Biochemist: The target is ribonuclease VapC from Methanotrichaceae.

Target sequence: MIVLDTSALIDLFRGGEEVKGVIGGDVTTTIINYYEIFVGIRRYRSKTEEKFFRRFFSDIRILDFNLTAAERSSEIMARLMDLGISINAFDILISGIAVASGGETLMTKDRDFLSIAKVTELNIKVY

Starting minibinder: MKTLLEILEEAKDQNRDLIEAAEDRGFDAQADAGRAAVDKVENSDLDFGSKFFILSDAINSIEDVLA

Backbone model:
């Protein structure tokens, strides 16, 4: 199961070459990534992007932020704080959801996830 | 759980079903657009996003007239 971060979702919409590596795996995303995409859609009023993502998200599983994800996210946050590393809270929640849901790979352009990879067993592919 | 290829195949299959329904009700312009969309996706090396958009736009167009 491949979890697509917001940057990877945008690349799918824009036709980025680097997301070709996910073609052979099951694709999903998190409810946090859904939120981030729709903040952008509503702020910039992109009808084309809205049509794309409403359809795309109807075809994939959206992973929820449940109790297990909250536990995994809190563990990740605490470990990063022990290392003195400051990371965007949404990136931590996304990683906790991915771990809790049995995600094998998280695909992202955001290099902040390299720090998260130090404290989790999630296979994070920064491209 | 679905791969990107499975998502495209399902969108093509949905277009084929909607094309048949549109023809049955006399919406030939929408049926023709749906066929053109499937043909373009099958006969091109467009990226996933372009292929998915083409198929989804045709689906929406046919669904709008069948509603």
């Amino acid at each position: 199961m491949i979890v697509l971060d917001t940057s990877a979702l945008i690349d799918l919409f824009r036709g980025g070459e680097e997301v070709k590596g996910v073609i052979g795996g099951d694709v999903t995303t998190t409810i946090i990534n859904y939120y981030e995409i729709f903040v952008g859609i509503r702020r910039y009023r992109s009808k084309t992007e809205e049509k794309f993502f409403r359809r795309f998200f109807s075809d994939i599983r959206i992973l929820d932020f449940n109790l297990t994800a909250a536990e995994r996210s809190s563990e990740i946050m605490a470990r990063l704080m022990d290392l003195g590393i400051s990371i965007n809270a949404f990136d931590i929640l996304i990683s906790g959801i991915a771990v809790a849901s049995g995600g094998e790979t998280l695909m992202t352009k955001d290099r902040d996830f390299l720090s998260i990879a130090k404290v989790t067993e999630l296979n994070i592919k920064v491209y | 759980m679905k791969t990107l290829l499975e998502i495209l195949e399902e969108a093509k299959d949905q277009n084929r079903d909607l094309i048949e329904a549109a023809e049955d009700r006399g919406f030939d312009a929408q049926a023709d657009a749906g066929r053109a969309a499937v043909d373009k996706v099958e006969n091109s090396d467009l990226d996933f996003g372009s292929k998915f958009f083409i198929l989804s736009d045709a689906i929406n167009s046919i669904e709008d007239v069948l509603a």

Every structure and binding outcome here comes from prediction rather than measurement.

What does D57→N do in the binder?

Structural biologist: D57, in helix 3, forms a salt bridge with target K51. Computed binding is essentially unchanged. The neutral asparagine makes no lasting contact with the target, which suggests the bridge contributes little. The starting design remains the running best.

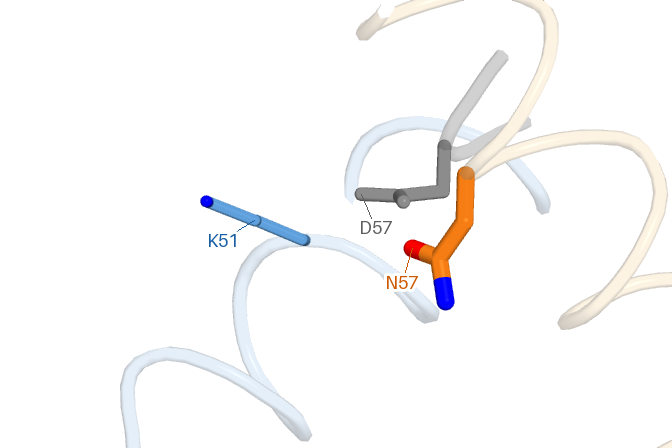
D57→N beside target K51, with the old side chain gray, the new one orange and the target residue blue. These views use one predicted model apiece and draw its polar contacts as dashes; the text goes by what most predictions agree on, which may be fewer bonds.

Biochemist: What about D47→S?

Structural biologist: D47 sits in a loop against target G15. This is also computed to be neutral, and it is not kept. Serine preserves that contact, so the charge seems dispensable.

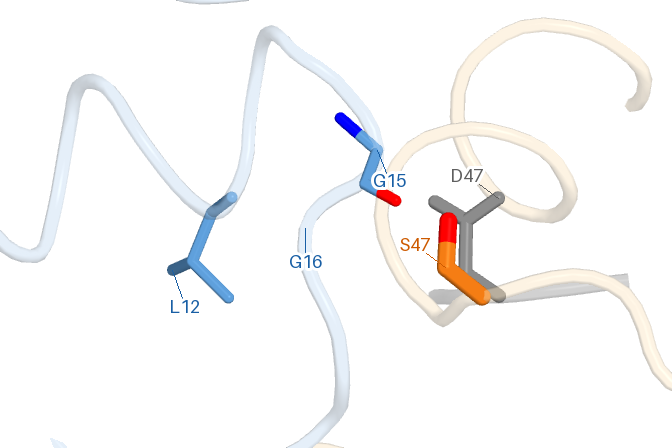
D47→S with target L12, G15 and G16.

Biochemist: And N60→Q, in helix 3?

Structural biologist: N60 only grazes target K51. Predicted binding stays about level, so asparagine remains. The longer amide brushes target R55 instead, apparently trading one marginal contact for another.

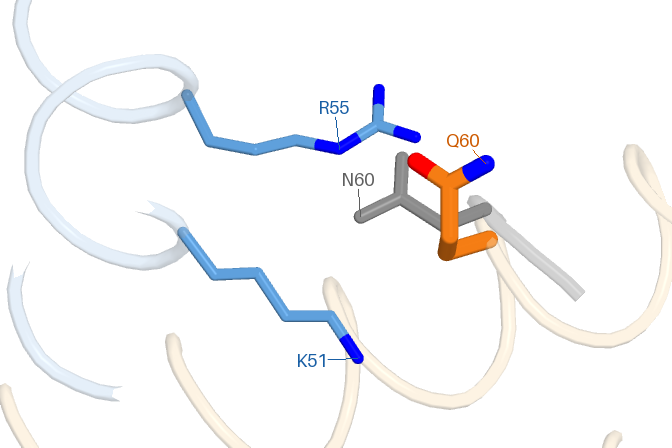
N60→Q with target K51 and R55.

Biochemist: How does E10→S fare?

Structural biologist: E10, in helix 1, has no consistent partner on the target. The substitution is predicted to boost binding, and this design becomes the running best. Serine has no partner either, but binder K2 gains a salt bridge to target D59, and binder L4 and L5 gain backbone hydrogen bonds to target I23. Binder D57 loses its bridge. The benefit is probably indirect, through how the start of helix 1 settles.

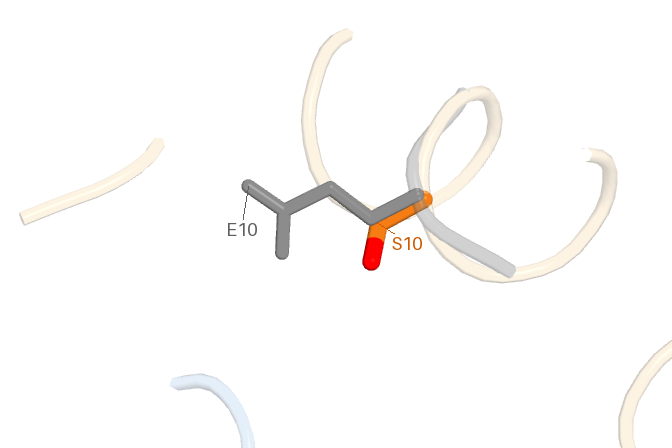
E10→S, with no target residue near enough to draw.

Biochemist: With S10 in place, what does L4→I do?

Structural biologist: L4, in helix 1, nestles among target L12, V22, I23, V27 and F56, with that backbone bond to I23. Computed binding goes down. Isoleucine retains only V27, and binder L5 loses its backbone bond too. Branching nearer the backbone probably stops it reaching into this hydrophobic patch.

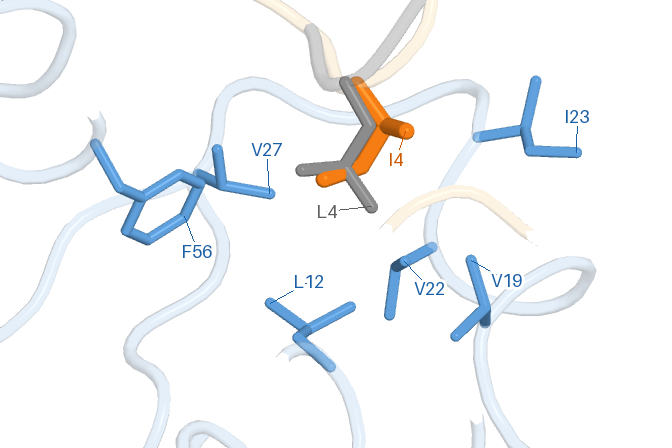
L4→I among target L12, V22, I23, V27 and F56.

Biochemist: And next door, T3→K?

Structural biologist: T3 lies in the opening loop against target G24 and G25. Lysine is expected to hurt. The binder can no longer be placed reliably, so contacts cannot say why. A short side chain may simply fit better so close to the target's backbone.

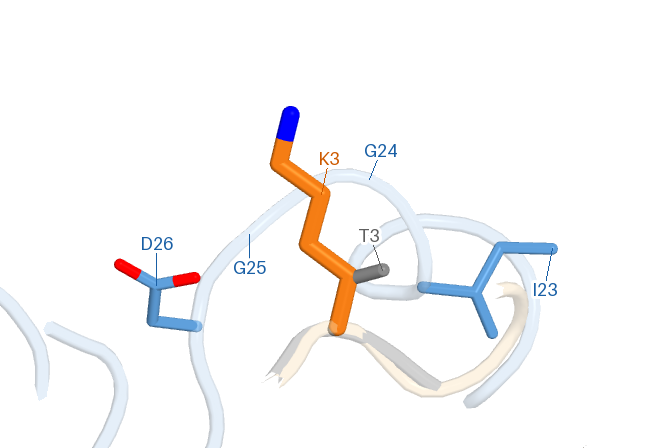
T3→K beside target I23, G24, G25 and D26.

Biochemist: What happens with F53→R/D57→N/I59→M?

Structural biologist: All three are in helix 3. F53 rests on target T48, I59 rests on target R55, and D57 now lacks a regular partner. The combination is computed to be favorable and becomes the running best.

R53 hydrogen-bonds to the backbone of target F13 and lies against target F52. N57 skims target T48, and M59 keeps the R55 contact. Elsewhere, binder S56 gains a hydrogen bond to target R55, binder N60 meets target K51, and binder I7 reaches target F56. Binder L4 loses target L12, and both backbone bonds to target I23 disappear. Arginine's long reach and hydrogen-bonding tip offer a plausible explanation, but this design cannot apportion the credit.

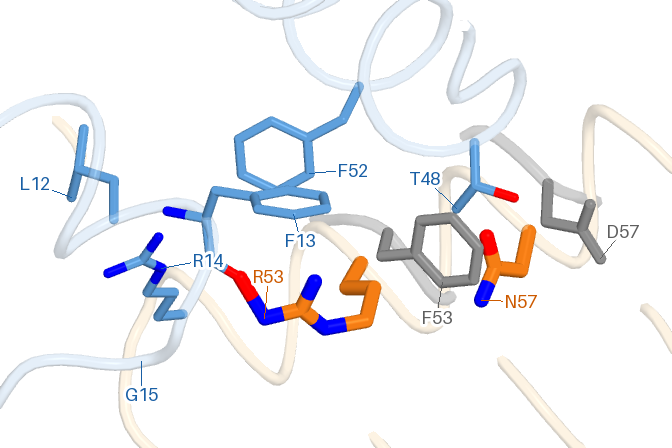
F53→R and D57→N with target F13, T48, F52 and nearby residues.

Biochemist: Building on that design, what about F48→L?

Structural biologist: F48, early in helix 3, contacts target L12 and F56. The predicted effect is negative. Leucine lies against target I23 instead, and binder F52 shifts off target R55 and F56 onto L12. The larger ring may be needed to seat this end of the helix.

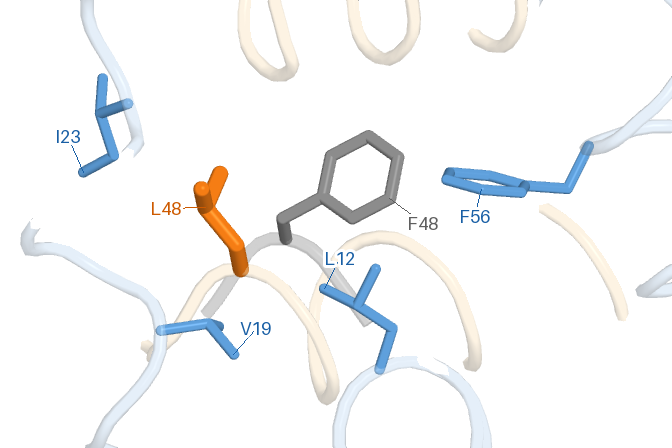
F48→L with target L12, V19, I23 and F56.

Biochemist: And K2→Y/D47→P/F52→N?

Structural biologist: K2, in the opening loop, pairs its backbone with target V27 and forms a salt bridge with target D59. D47 lightly touches target G15 and G16, while binder F52, in helix 3, presses against target F52, R55 and F56. Computed binding goes down sharply, and no dependable arrangement of the complex emerges. Losing the charge, stiffening the loop or removing the helix 3 ring could each contribute.

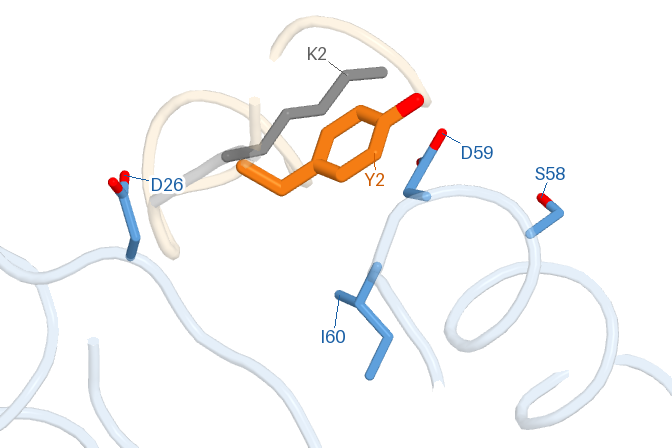
K2→Y, laid onto the earlier design's pose, near target D26, S58, D59 and I60.

Biochemist: Back at position 48, what does F48→N give?

Structural biologist: It replaces the ring lying on target L12 and F56, and is predicted to diminish binding greatly. Asparagine only just reaches target I23, and binder S56 loses its hydrogen bond to target R55. Leucine's milder penalty suggests that hydrophobic character does part of the job here, and the ring's size or shape does the rest.

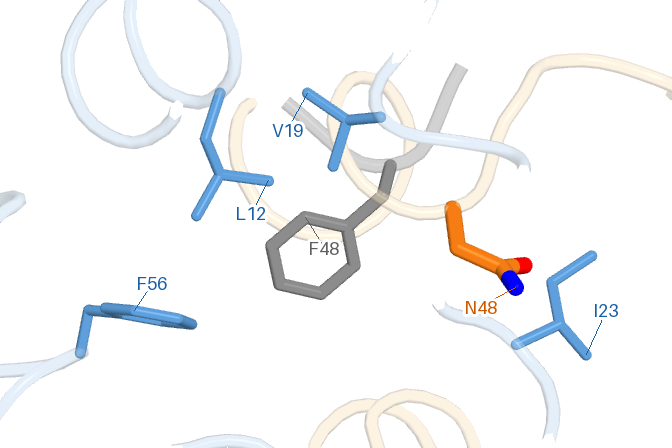
F48→N with target L12, V19, I23 and F56.

Biochemist: What about F52→N alone?

Structural biologist: Binder F52 covers target F52, R55 and F56. This is computed to be strongly unfavorable, and the binder's position becomes uncertain. A small polar amide presumably cannot replace a ring against two aromatic side chains. That could suffice to explain the earlier triple substitution, so the separate effects of K2→Y and D47→P remain unknown.

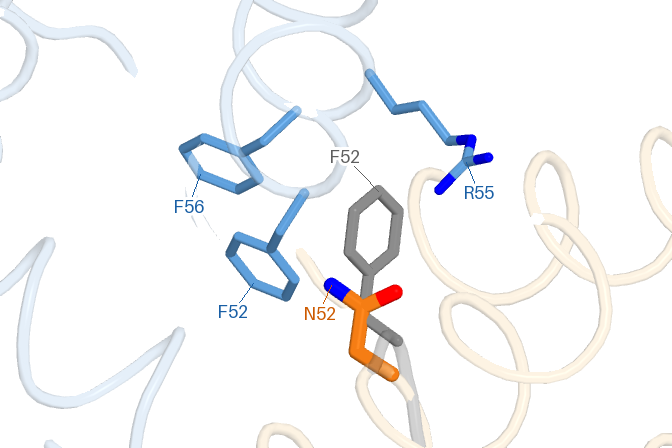
Binder F52→N facing target F52, R55 and F56.

Biochemist: How about G49→I?

Structural biologist: G49, in helix 3, makes glancing contact with target L12 and F52. Isoleucine is expected to hurt badly. There is no trustworthy bound structure to inspect, but a branched side chain probably finds no room where glycine lets the helix approach closely.

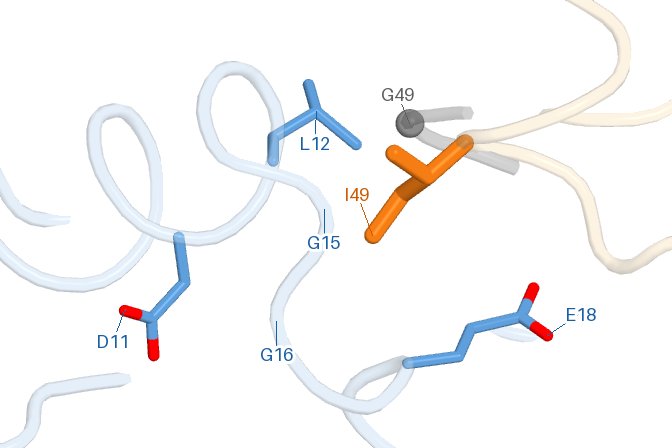
G49→I near target D11, L12, G15, G16 and E18.

Biochemist: And T3→M?

Structural biologist: In the running best, T3 lies against target G25. The predicted effect is strongly negative, and as with lysine, the binding geometry is unresolved. Both replacements are long and flexible, so charge alone is an unlikely cause. Threonine may fit the tight space or cap the start of helix 1 with its hydroxyl.

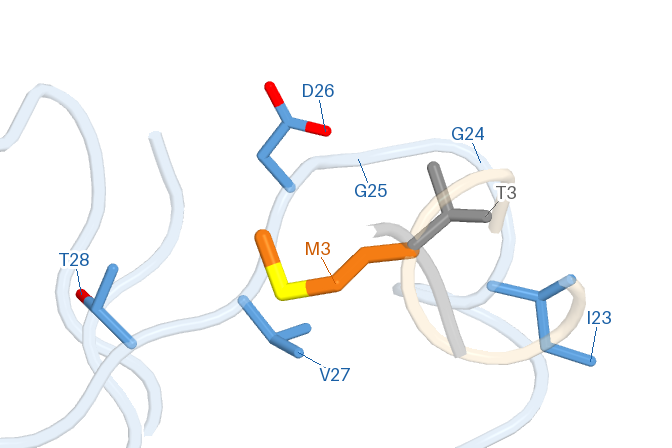
T3→M, laid onto the earlier design's pose, beside target residues I23 through T28.

Biochemist: What does I7→G do?

Structural biologist: I7 extends from helix 1 to target F56 and D59. Computed binding goes down steeply, leaving no well-defined placement. Glycine removes the side chain and tends to loosen helices, and either could be responsible.

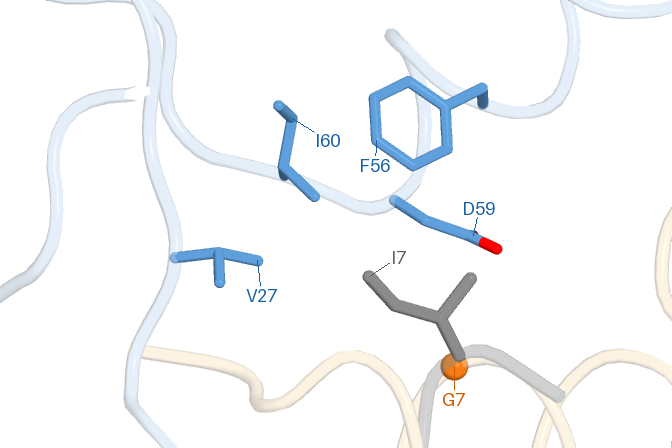
I7→G with target V27, F56, D59 and I60.

Biochemist: And F48→M/S50→R/E63→K?

Structural biologist: Along helix 3, F48 contacts target L12 and F56, S50 brushes target G15, and E63 forms a salt bridge with target R55. Together the substitutions are predicted to diminish binding severely, and the new contacts cannot be read reliably. The missing ring, crowding by arginine and a positive charge facing R55 are all plausible causes, but none is isolated.

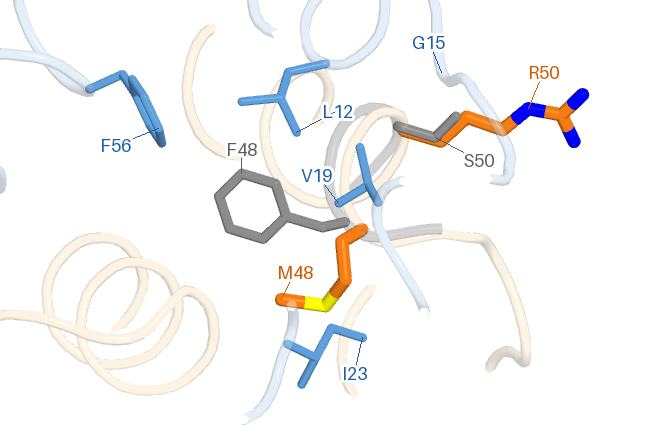
F48→M and S50→R, laid onto the earlier design's pose, near target L12, G15, I23 and F56.

Biochemist: What about R53→E?

Structural biologist: R53 bonds to the backbone of target F13 and leans on target F52. The charge reversal is computed to be unfavorable. Glutamate only skims target T48 and F52, while binder S56 and N60 lose their respective contacts with target R55 and K51. Like the original phenylalanine, its side chain cannot donate a hydrogen bond to a backbone carbonyl, which supports a specific role for arginine.

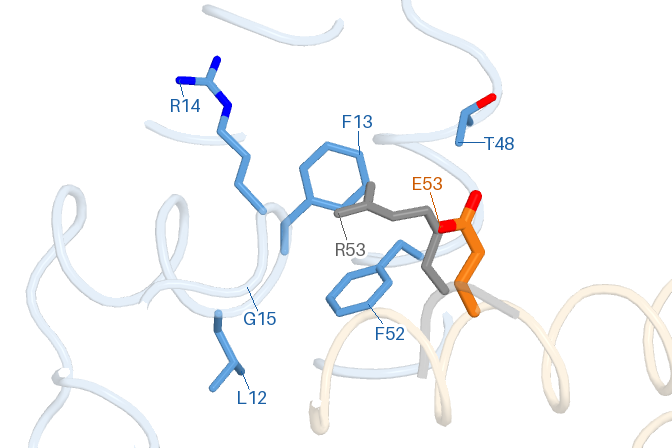
R53→E with target F13, T48, F52 and nearby residues.

Biochemist: How does N15→L turn out?

Structural biologist: N15, in helix 1, makes no persistent contact with the target. Computed binding goes up, making this the running best. Leucine does not engage the target either, and binder M1 loses a contact with target R61, so the interface does not explain the gain. Leucine's greater preference for helices might steady the binder.

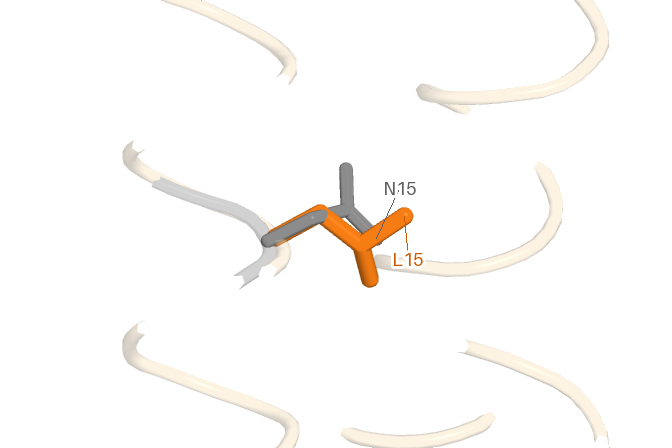
N15→L, with no target residue near enough to draw.

Biochemist: And M59→K on that design?

Structural biologist: M59 lies along target R55. Lysine is expected to hurt considerably. It still rests against R55 but brings a positive charge close to the arginine's own. Since uncharged isoleucine and methionine are both accommodated, repulsion is the likely reason.

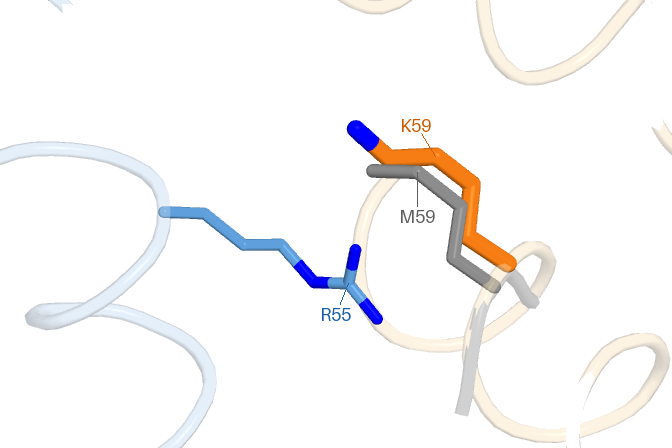
M59→K beside target R55.

Biochemist: Which design is best overall?

Structural biologist: The one carrying E10→S/N15→L/F53→R/D57→N/I59→M. Its predicted binding is far better than the starting design's, and its interface is modelled with confidence.

Its sequence: MKTLLEILESAKDQLRDLIEAAEDRGFDAQADAGRAAVDKVENSDLDFGSKFRILSNAMNSIEDVLA

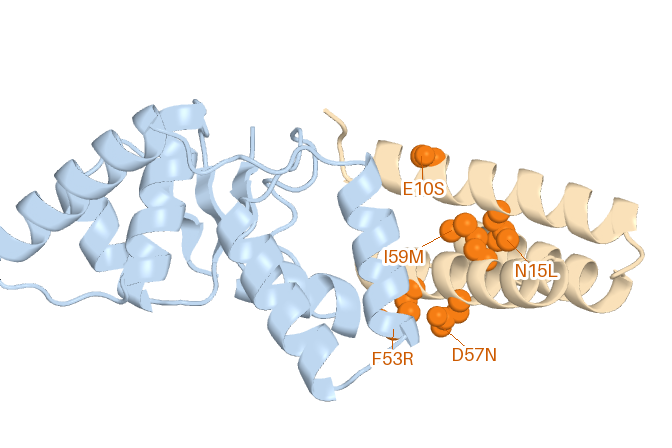
The whole final complex, with the target pale blue, the binder pale orange and the side chains that differ from the start as orange spheres.

Biochemist: So what does this target want from a binder?

Structural biologist: The predictions favor hydrophobic side chains gathered around target F56: leucine at binder position 4, isoleucine at 7, and phenylalanines at 48 and 52. Shape appears to matter, since even isoleucine at 4 or leucine at 48 lowers computed binding. Beside this patch, the best design has K2 pairing with the backbone of target V27 and the charge of target D59, and R53 reaching the backbone of target F13.

Around target R55, they favor an uncharged side chain such as methionine at 59, accompanied in the model by hydrogen bonds from binder S56 and N60 and a salt bridge from E63. Serine at 10 and leucine at 15 are favored without direct contact, while the negative charges at 47 and 57 look optional.

They argue against long side chains at binder position 3, bulk in place of G49, glycine at 7, small polar residues at 48 or 52, a negative charge at 53, and a positive charge next to target R55.